The starting design is a 77-residue minibinder that lays two helices against its target, a MazG nucleotide pyrophosphohydrolase domain protein. Binding outcomes here, like the structures, come from computation and not from measurement.

Target sequence: MNKTIQELVPLIQEWAKERGIFDKSTPFDQLLKTHEEVGELIKACYDNDKPAIQDAIGDVMVTLINYCYKKRIDVLEQINDVLTFERKRENSKVVLALSIQDSLTRLMNANFRLLGIGGETPFLYFYEIITMIGYLDDIAFLESTTIEECLNIAYNEIKNRKGKMINRKFIKDEK

Starting binder sequence: SSRREEAYMELKNALHMARKIYKYLSQDYEMYSEMYANGDVEEENPEALKKLIEEIKEMLEKLKKRIKELEEELAKQ

This is the structural model for those sequences.
Amino acid sequence: MNKTIQELVPLIQEWAKERGIFDKSTPFDQLLKTHEEVGELIKACYDNDKPAIQDAIGDVMVTLINYCYKKRIDVLEQINDVLTFERKRENSKVVLALSIQDSLTRLMNANFRLLGIGGETPFLYFYEIITMIGYLDDIAFLESTTIEECLNIAYNEIKNRKGKMINRKFIKDEK
Amino acid sequence: SSRREEAYMELKNALHMARKIYKYLSQDYEMYSEMYANGDVEEENPEALKKLIEEIKEMLEKLKKRIKELEEELAKQ
């Protein structure tokens, strides 16, 4: 029933491609969606609501997978590096979620630079992606779950979802 | 000796990361250079894109030197 991360990543990418997400949005638009999902993660962590935390981790990961696809970054390589390298773990879910927001803001500044609207750009986009995935893994660990389990939840919710791109956003169909 | 093993692993990890950074910055350099050369700058600012391409090139040159230094340090182990 549950799929591996190696199976899930291409399935999620195929879903996004079929819905026009890659053709009708920019990497910046994906990061805007990431901000929304991280906000939900912060709230879920603050509320100590495990099902909501699992949903938010999965949703953040989906947006990062899509961003990496647009940026030609091998997201499987980054996930595998995170899962295999030992590191000290922060013990506070709220601190971790806020740290993801901080890392995401630095990634957003790279996109501001491309638009010519200022921003100081760390040209190391994937570094922030690895950092965010690592913090997501830390939150999952504290909740006795895994990124793989959270991605399965997210994929099962989206795999039959229909909709279309309107104004560079994916708008799901009702019902 | 335990310190020497830690230093060796730190060098290996630094080299791994430096090579990954070089790979992805090289991909960005090629992609942005093609966008600029073909005039395919949909929502991007062309002058900001050109400046970014030049900065990436400078970063790649510095990173190439750093990779060489790490390789030489690792070879001494």

On binder helix 1, K20 and Y24 rest against target F126 while reaching a polar patch formed by target D74, E77, Q78 and D81. Farther along, binder Q27, D28 and Y32 meet target R72, Y125 and K71, respectively. On helix 2, binder L52, E55 and M59 lie against target F123. Each round mutates the best binder so far, called the parent, and is judged against it.

Round 1 introduces Y24L+E43A, and the predicted effect is strongly negative. The variant cannot be placed reliably on the target. In the parent, Y24 touches target I73 and F126 and hydrogen-bonds to E77, Q78 and the D74 backbone. Leucine keeps the hydrophobicity but has neither ring nor hydroxyl, a likely source of trouble, although E43A also removes the charge that paired with target R168.

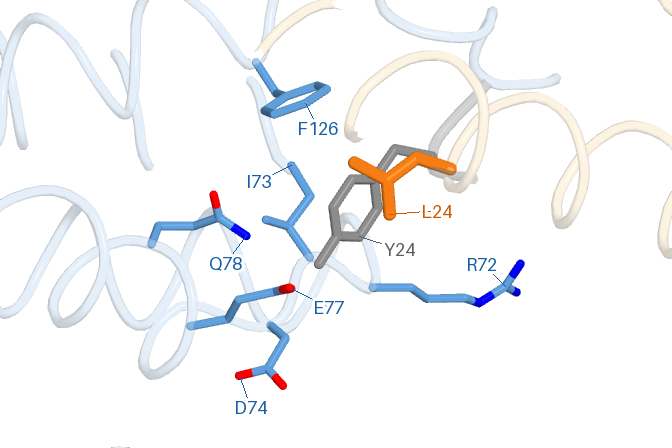
Y24L beside target I73, D74, E77, Q78 and F126, with the old side chain gray, the new one orange and target residues blue. Throughout, dashed lines are the polar contacts of just the one model drawn; the text goes by what most predictions agree on, which may be fewer bonds.

In round 2, K20E+L49M is heavily disfavored by the calculation, and no dependable pose emerges. Binder K20 lays its chain along target E77 and F126, hydrogen-bonds to Q78 and forms a salt bridge with D81. Glutamate would bring a negative charge to this acidic patch. Repulsion seems a likelier cause than the change at L49, which only grazes target L114.

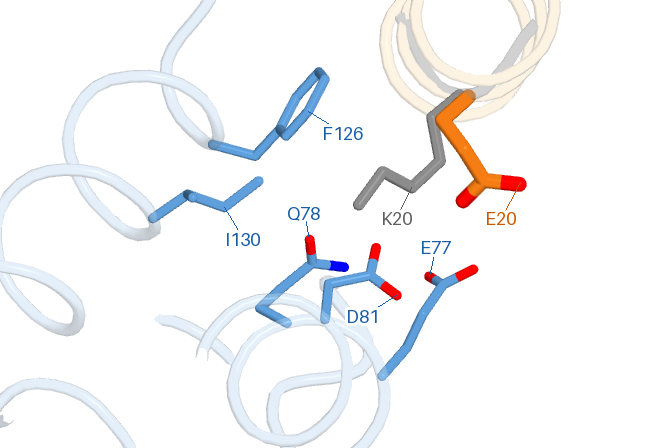
K20E, overlaid on the parent's pose, near target E77, Q78, D81 and F126.

M9F+N13K, in round 3, brings a large predicted gain. Binder N13 had no lasting contact, whereas K13 lies against target F85, where its long aliphatic chain can cover part of the ring. Position 9 makes no consistent contact as either methionine or phenylalanine. Elsewhere, binder Y32 gains contact with target F123 as L25 loses it. The extension of the interface may explain the gain, but neither mutation is tested alone. Both carry forward.

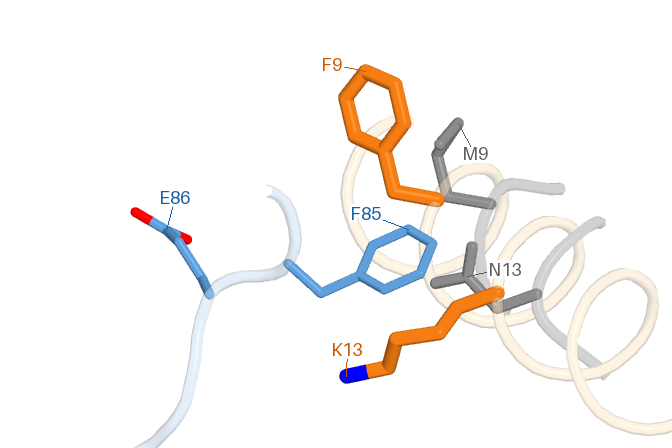
N13K and M9F with target F85 and E86.

Round 4 tries L25M+L49G, which underperforms in silico. The flexible M25 reaches target F123, which leucine only brushed, but G49 gives up a faint contact with target L114. Binder Y32 leaves F123, and N45 loses its backbone hydrogen bond to target L114. Glycine tends to destabilize helices, so a loosened helix 2 may outweigh what methionine adds.

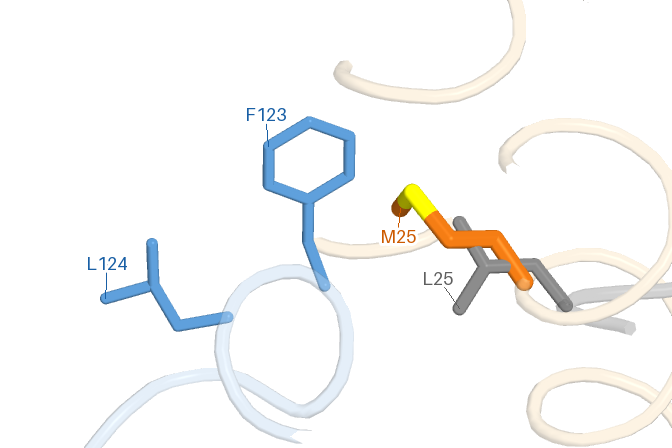
L25M next to target F123 and L124.

D28E+L52D follows in round 5 and is far inferior by the score. The longer E28 keeps its contacts with target Y125 but lacks the salt bridge that D28 makes to target K71 in this parent. D52 trades leucine's packing against target L114 and F123 for a salt bridge to R113, and binder N45 again loses its backbone bond. An exposed ion pair is probably poor compensation for the nonpolar contact.

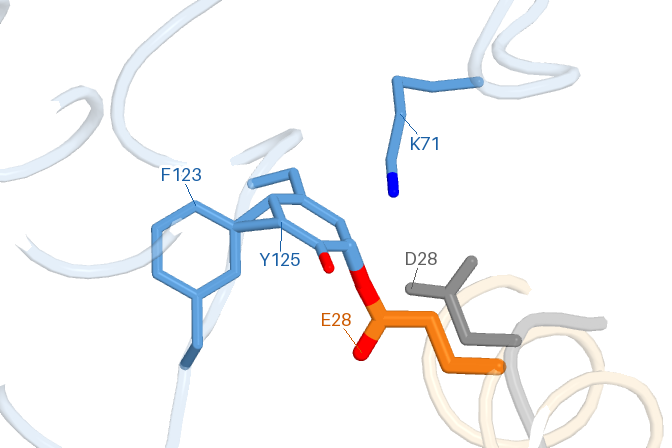
D28E among target K71, F123 and Y125.

Round 6, M31A+A48I, gives a predicted loss. Binder M31 only skims target K71 and R72, so alanine sacrifices little direct contact. A48 sits at the edge of target R113, L114 and G116, yet the larger isoleucine makes no stable contact there. Binder Y32 loses target F123 and N45 its backbone bond to L114, suggesting that the branched side chain disturbs how helix 2 sits.

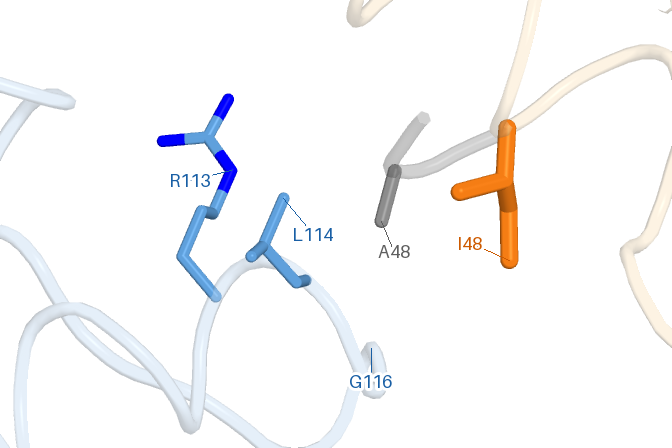
A48I near target R113, L114 and G116.

In round 7, M31E+L63A is favored by the calculation. E31 turns a glancing contact into a salt bridge with target R72, while position 63 remains off the interface. The pose shifts: binder M17 gains target F126, and I21 and L25 gain L124, while D28 releases target Y125 and Y32 loses its hydrogen bond to K71. Binder L52 now lies on target T121 and P122. Charge pairing is a plausible cause, though L63A could contribute through the packing of the helices. This variant becomes the parent.

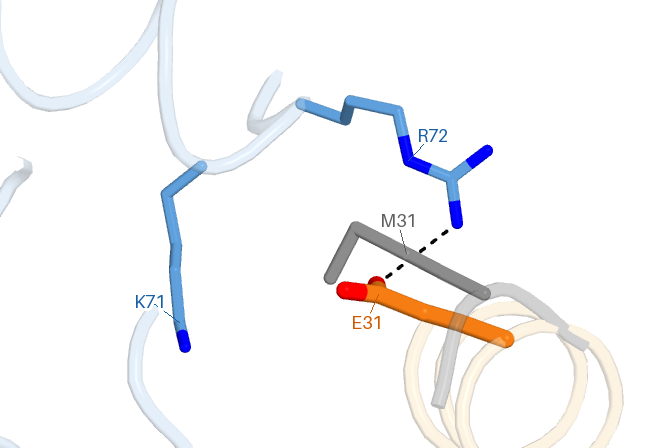
M31E beside target K71 and R72.

K13N+E31M restores two starting residues in round 8, and the result is a large predicted loss. N13 still touches target F85, so that contact does not require lysine. M31, however, cannot form the salt bridge to target R72. The pose moves, separating binder I21 from target L124, Q27 from R72 and L52 from P122. At least one of K13 and E31 evidently matters, and the contacts point more toward E31.

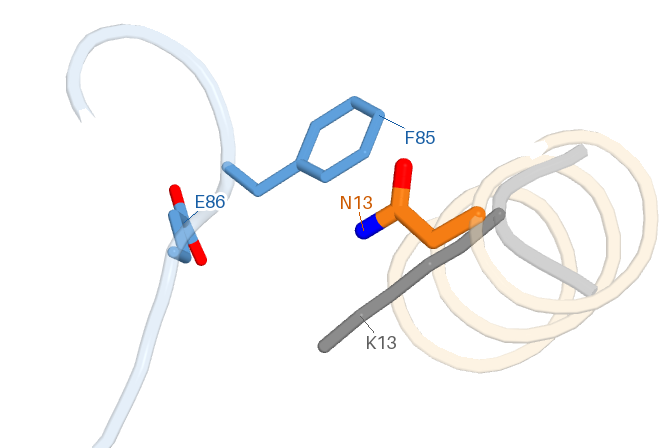
K13N with target F85 and E86.

Round 9 combines K20Y+Y24S, which underperforms badly in silico and leaves no trustworthy pose. Tyrosine at 20 cannot reproduce lysine's salt bridge to target D81. Serine at 24 has a hydroxyl, but is probably too short to span target I73, F126 and the polar groups of D74, E77 and Q78. A ring one helical turn away does not appear to substitute for Y24.

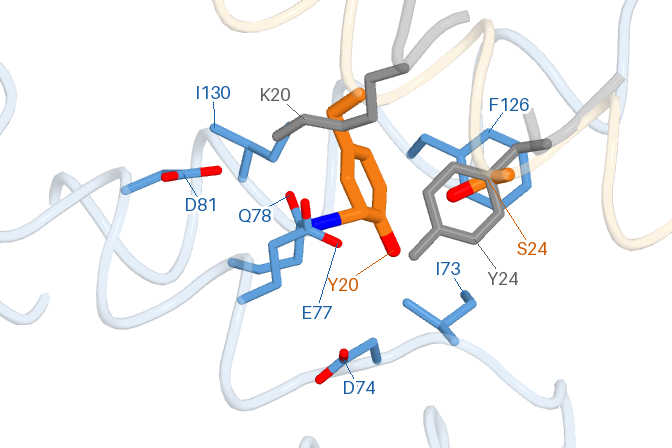
K20Y and Y24S facing target I73, D74, E77, Q78, D81 and F126.

For K20P+L52I, in round 10, the predicted effect is negative. P20 still touches target F126 but loses E77, Q78 and D81, and proline also lacks the backbone amide hydrogen that a helix uses. In the shifted pose, I52 sits against target R113, L114 and F123 instead of T121 and P122, and binder Y24 loses its hydrogen bond to target E77. Either mutation could be responsible, though the binder can evidently still be placed without K20.

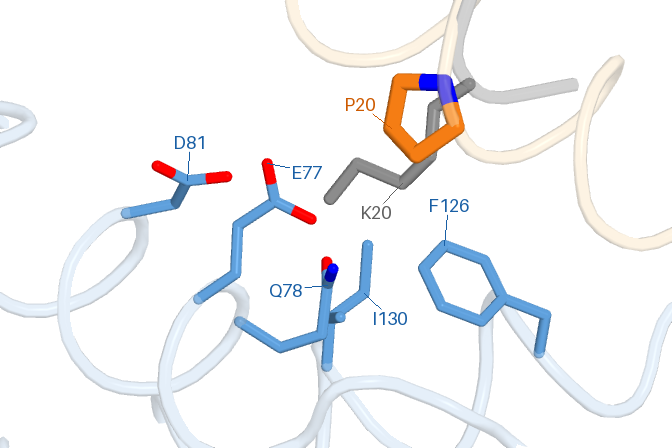
K20P near target E77, Q78, D81 and F126.

Round 11 makes Q27H+L52V and is inferior by the score. Binder Q27 leans on target R72 and hydrogen-bonds to its backbone, whereas the less flexible histidine hardly reaches it. V52, like isoleucine, moves to target R113, L114 and F123, and binder E55 and I56 lose target P122. Both substitutes branch close to the backbone, which may suit this seating of helix 2 less well than leucine's shape does.

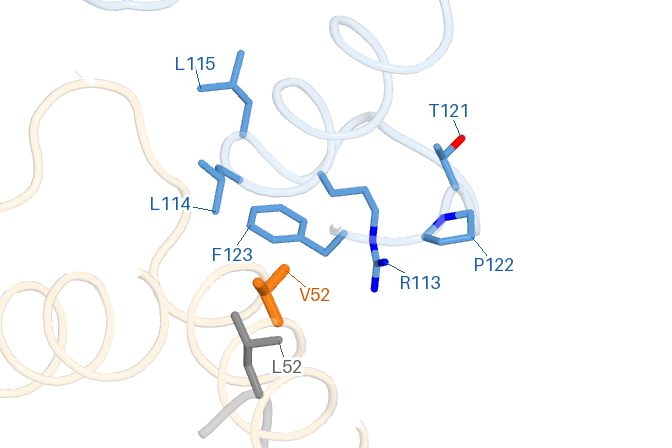
L52V with target R113, L114, T121, P122 and F123.

The calculation strongly disfavors I21L+E31A in round 12. L21 touches target L124 and F126 just as isoleucine did, but A31 loses target R72 altogether. As the pose shifts, binder Q27 also leaves R72, and binder K23 loses a salt bridge to target E77. Both rounds that remove E31 show large predicted losses despite different accompanying mutations, which strengthens the case for its charge.

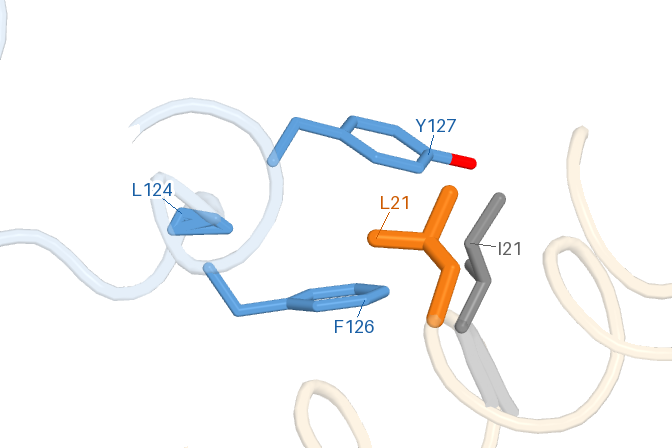
I21L against target L124, F126 and Y127.

In round 13, I21F+L52E underperforms in silico. F21 retains target L124 and F126, although its bulk may account for neighboring binder L25 losing L124. E52 leaves target T121 and P122 for a salt bridge to R113 and packing against L114 and F123. In the altered pose, binder E43 pairs with target R168 while K23 loses E77. As in round 5, an acid at 52 finds a partner without yielding a predicted benefit.

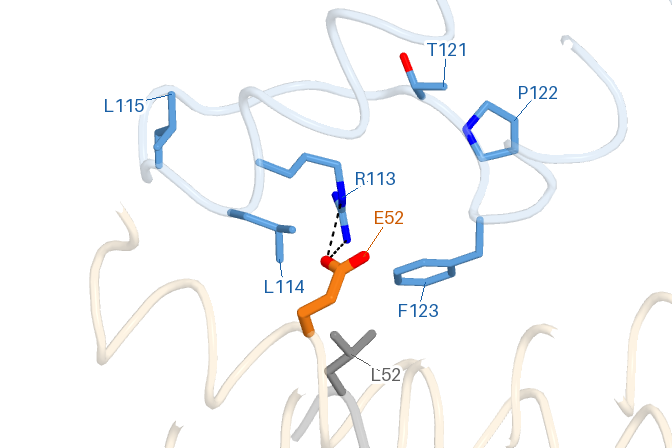
L52E with target R113, L114, T121, P122 and F123.

Round 14 introduces I21A+P46V, and the predicted effect is positive. Alanine still touches target L124 and F126, so a methyl group suffices here. Position 46 has no persistent target contact before or after. The contacts do not explain the gain: a small residue at 21 might ease the fit, or replacing proline might alter the start of helix 2. Both mutations pass into the parent.

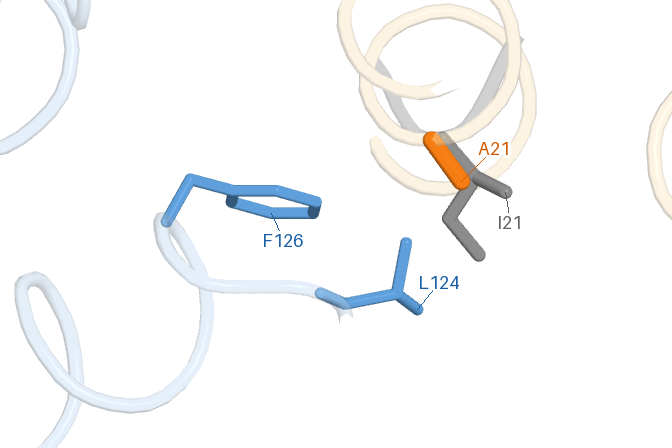
I21A against target L124 and F126.

Q27R+E55V, in round 15, is disfavored by the calculation. R27 preserves glutamine's hydrogen bonds to the backbone of target K71 and R72, but places a positive charge close to that of R72. V55 touches target P122 as glutamate did. Binder M17 slips from target F126 to I130, and Y24 loses its hydrogen bond to target E77. Repulsion at 27 is a reasonable explanation, though valine's weaker helix propensity may contribute.

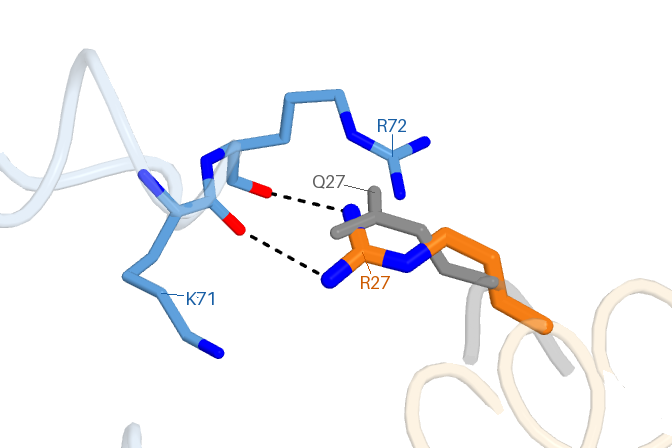
Q27R beside target K71 and R72.

Round 16 tests D28I+I56K, a large predicted loss with no reliable placement of the binder. In the parent, D28 only brushes target F123 and Y125, while I56 rests against target P122. Lysine would bring a charge to that nonpolar contact, and isoleucine at 28 adds branched bulk near the two rings. Without a pose, their effects cannot be told apart.

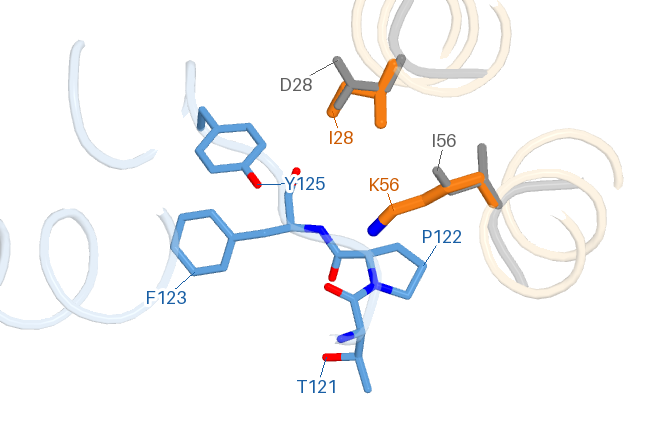
D28I and I56K, overlaid on the parent's pose, near target T121, P122, F123 and Y125.

The best design overall comes from round 14 and carries M9F+N13K+I21A+M31E+P46V+L63A. It is far superior to the starting design by the score, and its interface is predicted with confidence.

Final binder sequence: SSRREEAYFELKKALHMARKAYKYLSQDYEEYSEMYANGDVEEENVEALKKLIEEIKEMLEKAKKRIKELEEELAKQ

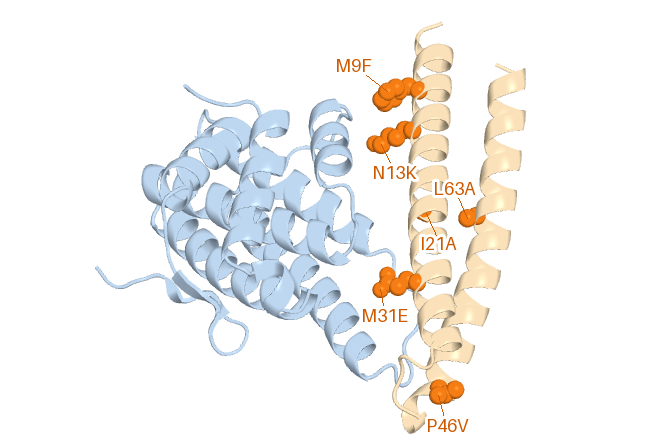
The whole final complex, with the target pale blue, the binder pale orange and side chains that differ from the start as orange spheres.

The predictions favor a helix 1 that covers the target's nonpolar surface and matches the charges around it. At its center, binder Y24 supplies a ring for target I73 and F126 and hydrogen bonds for D74 and E77. Positive K20 and K23 meet target D81 and E77, while binder M17, a small A21 and L25 cover target L124, F126 and Y127 between them. At one end, binder K13 and H16 lie against target F85. At the other, target R72 is best served by a neutral hydrogen-bonding Q27 and an acidic E31. On helix 2, the favored arrangement sets L52, E55, I56 and M59 against target P122, with N45, A48 and L49 against target I117.

Because mutations come in pairs, the cautions are inferences. The predictions argue most against replacing Y24, putting an acid at 20 or removing the charge at 31. They also discourage acidic or beta-branched residues at 52, positive charge at 27 or 56, and new glycine or proline within the helices.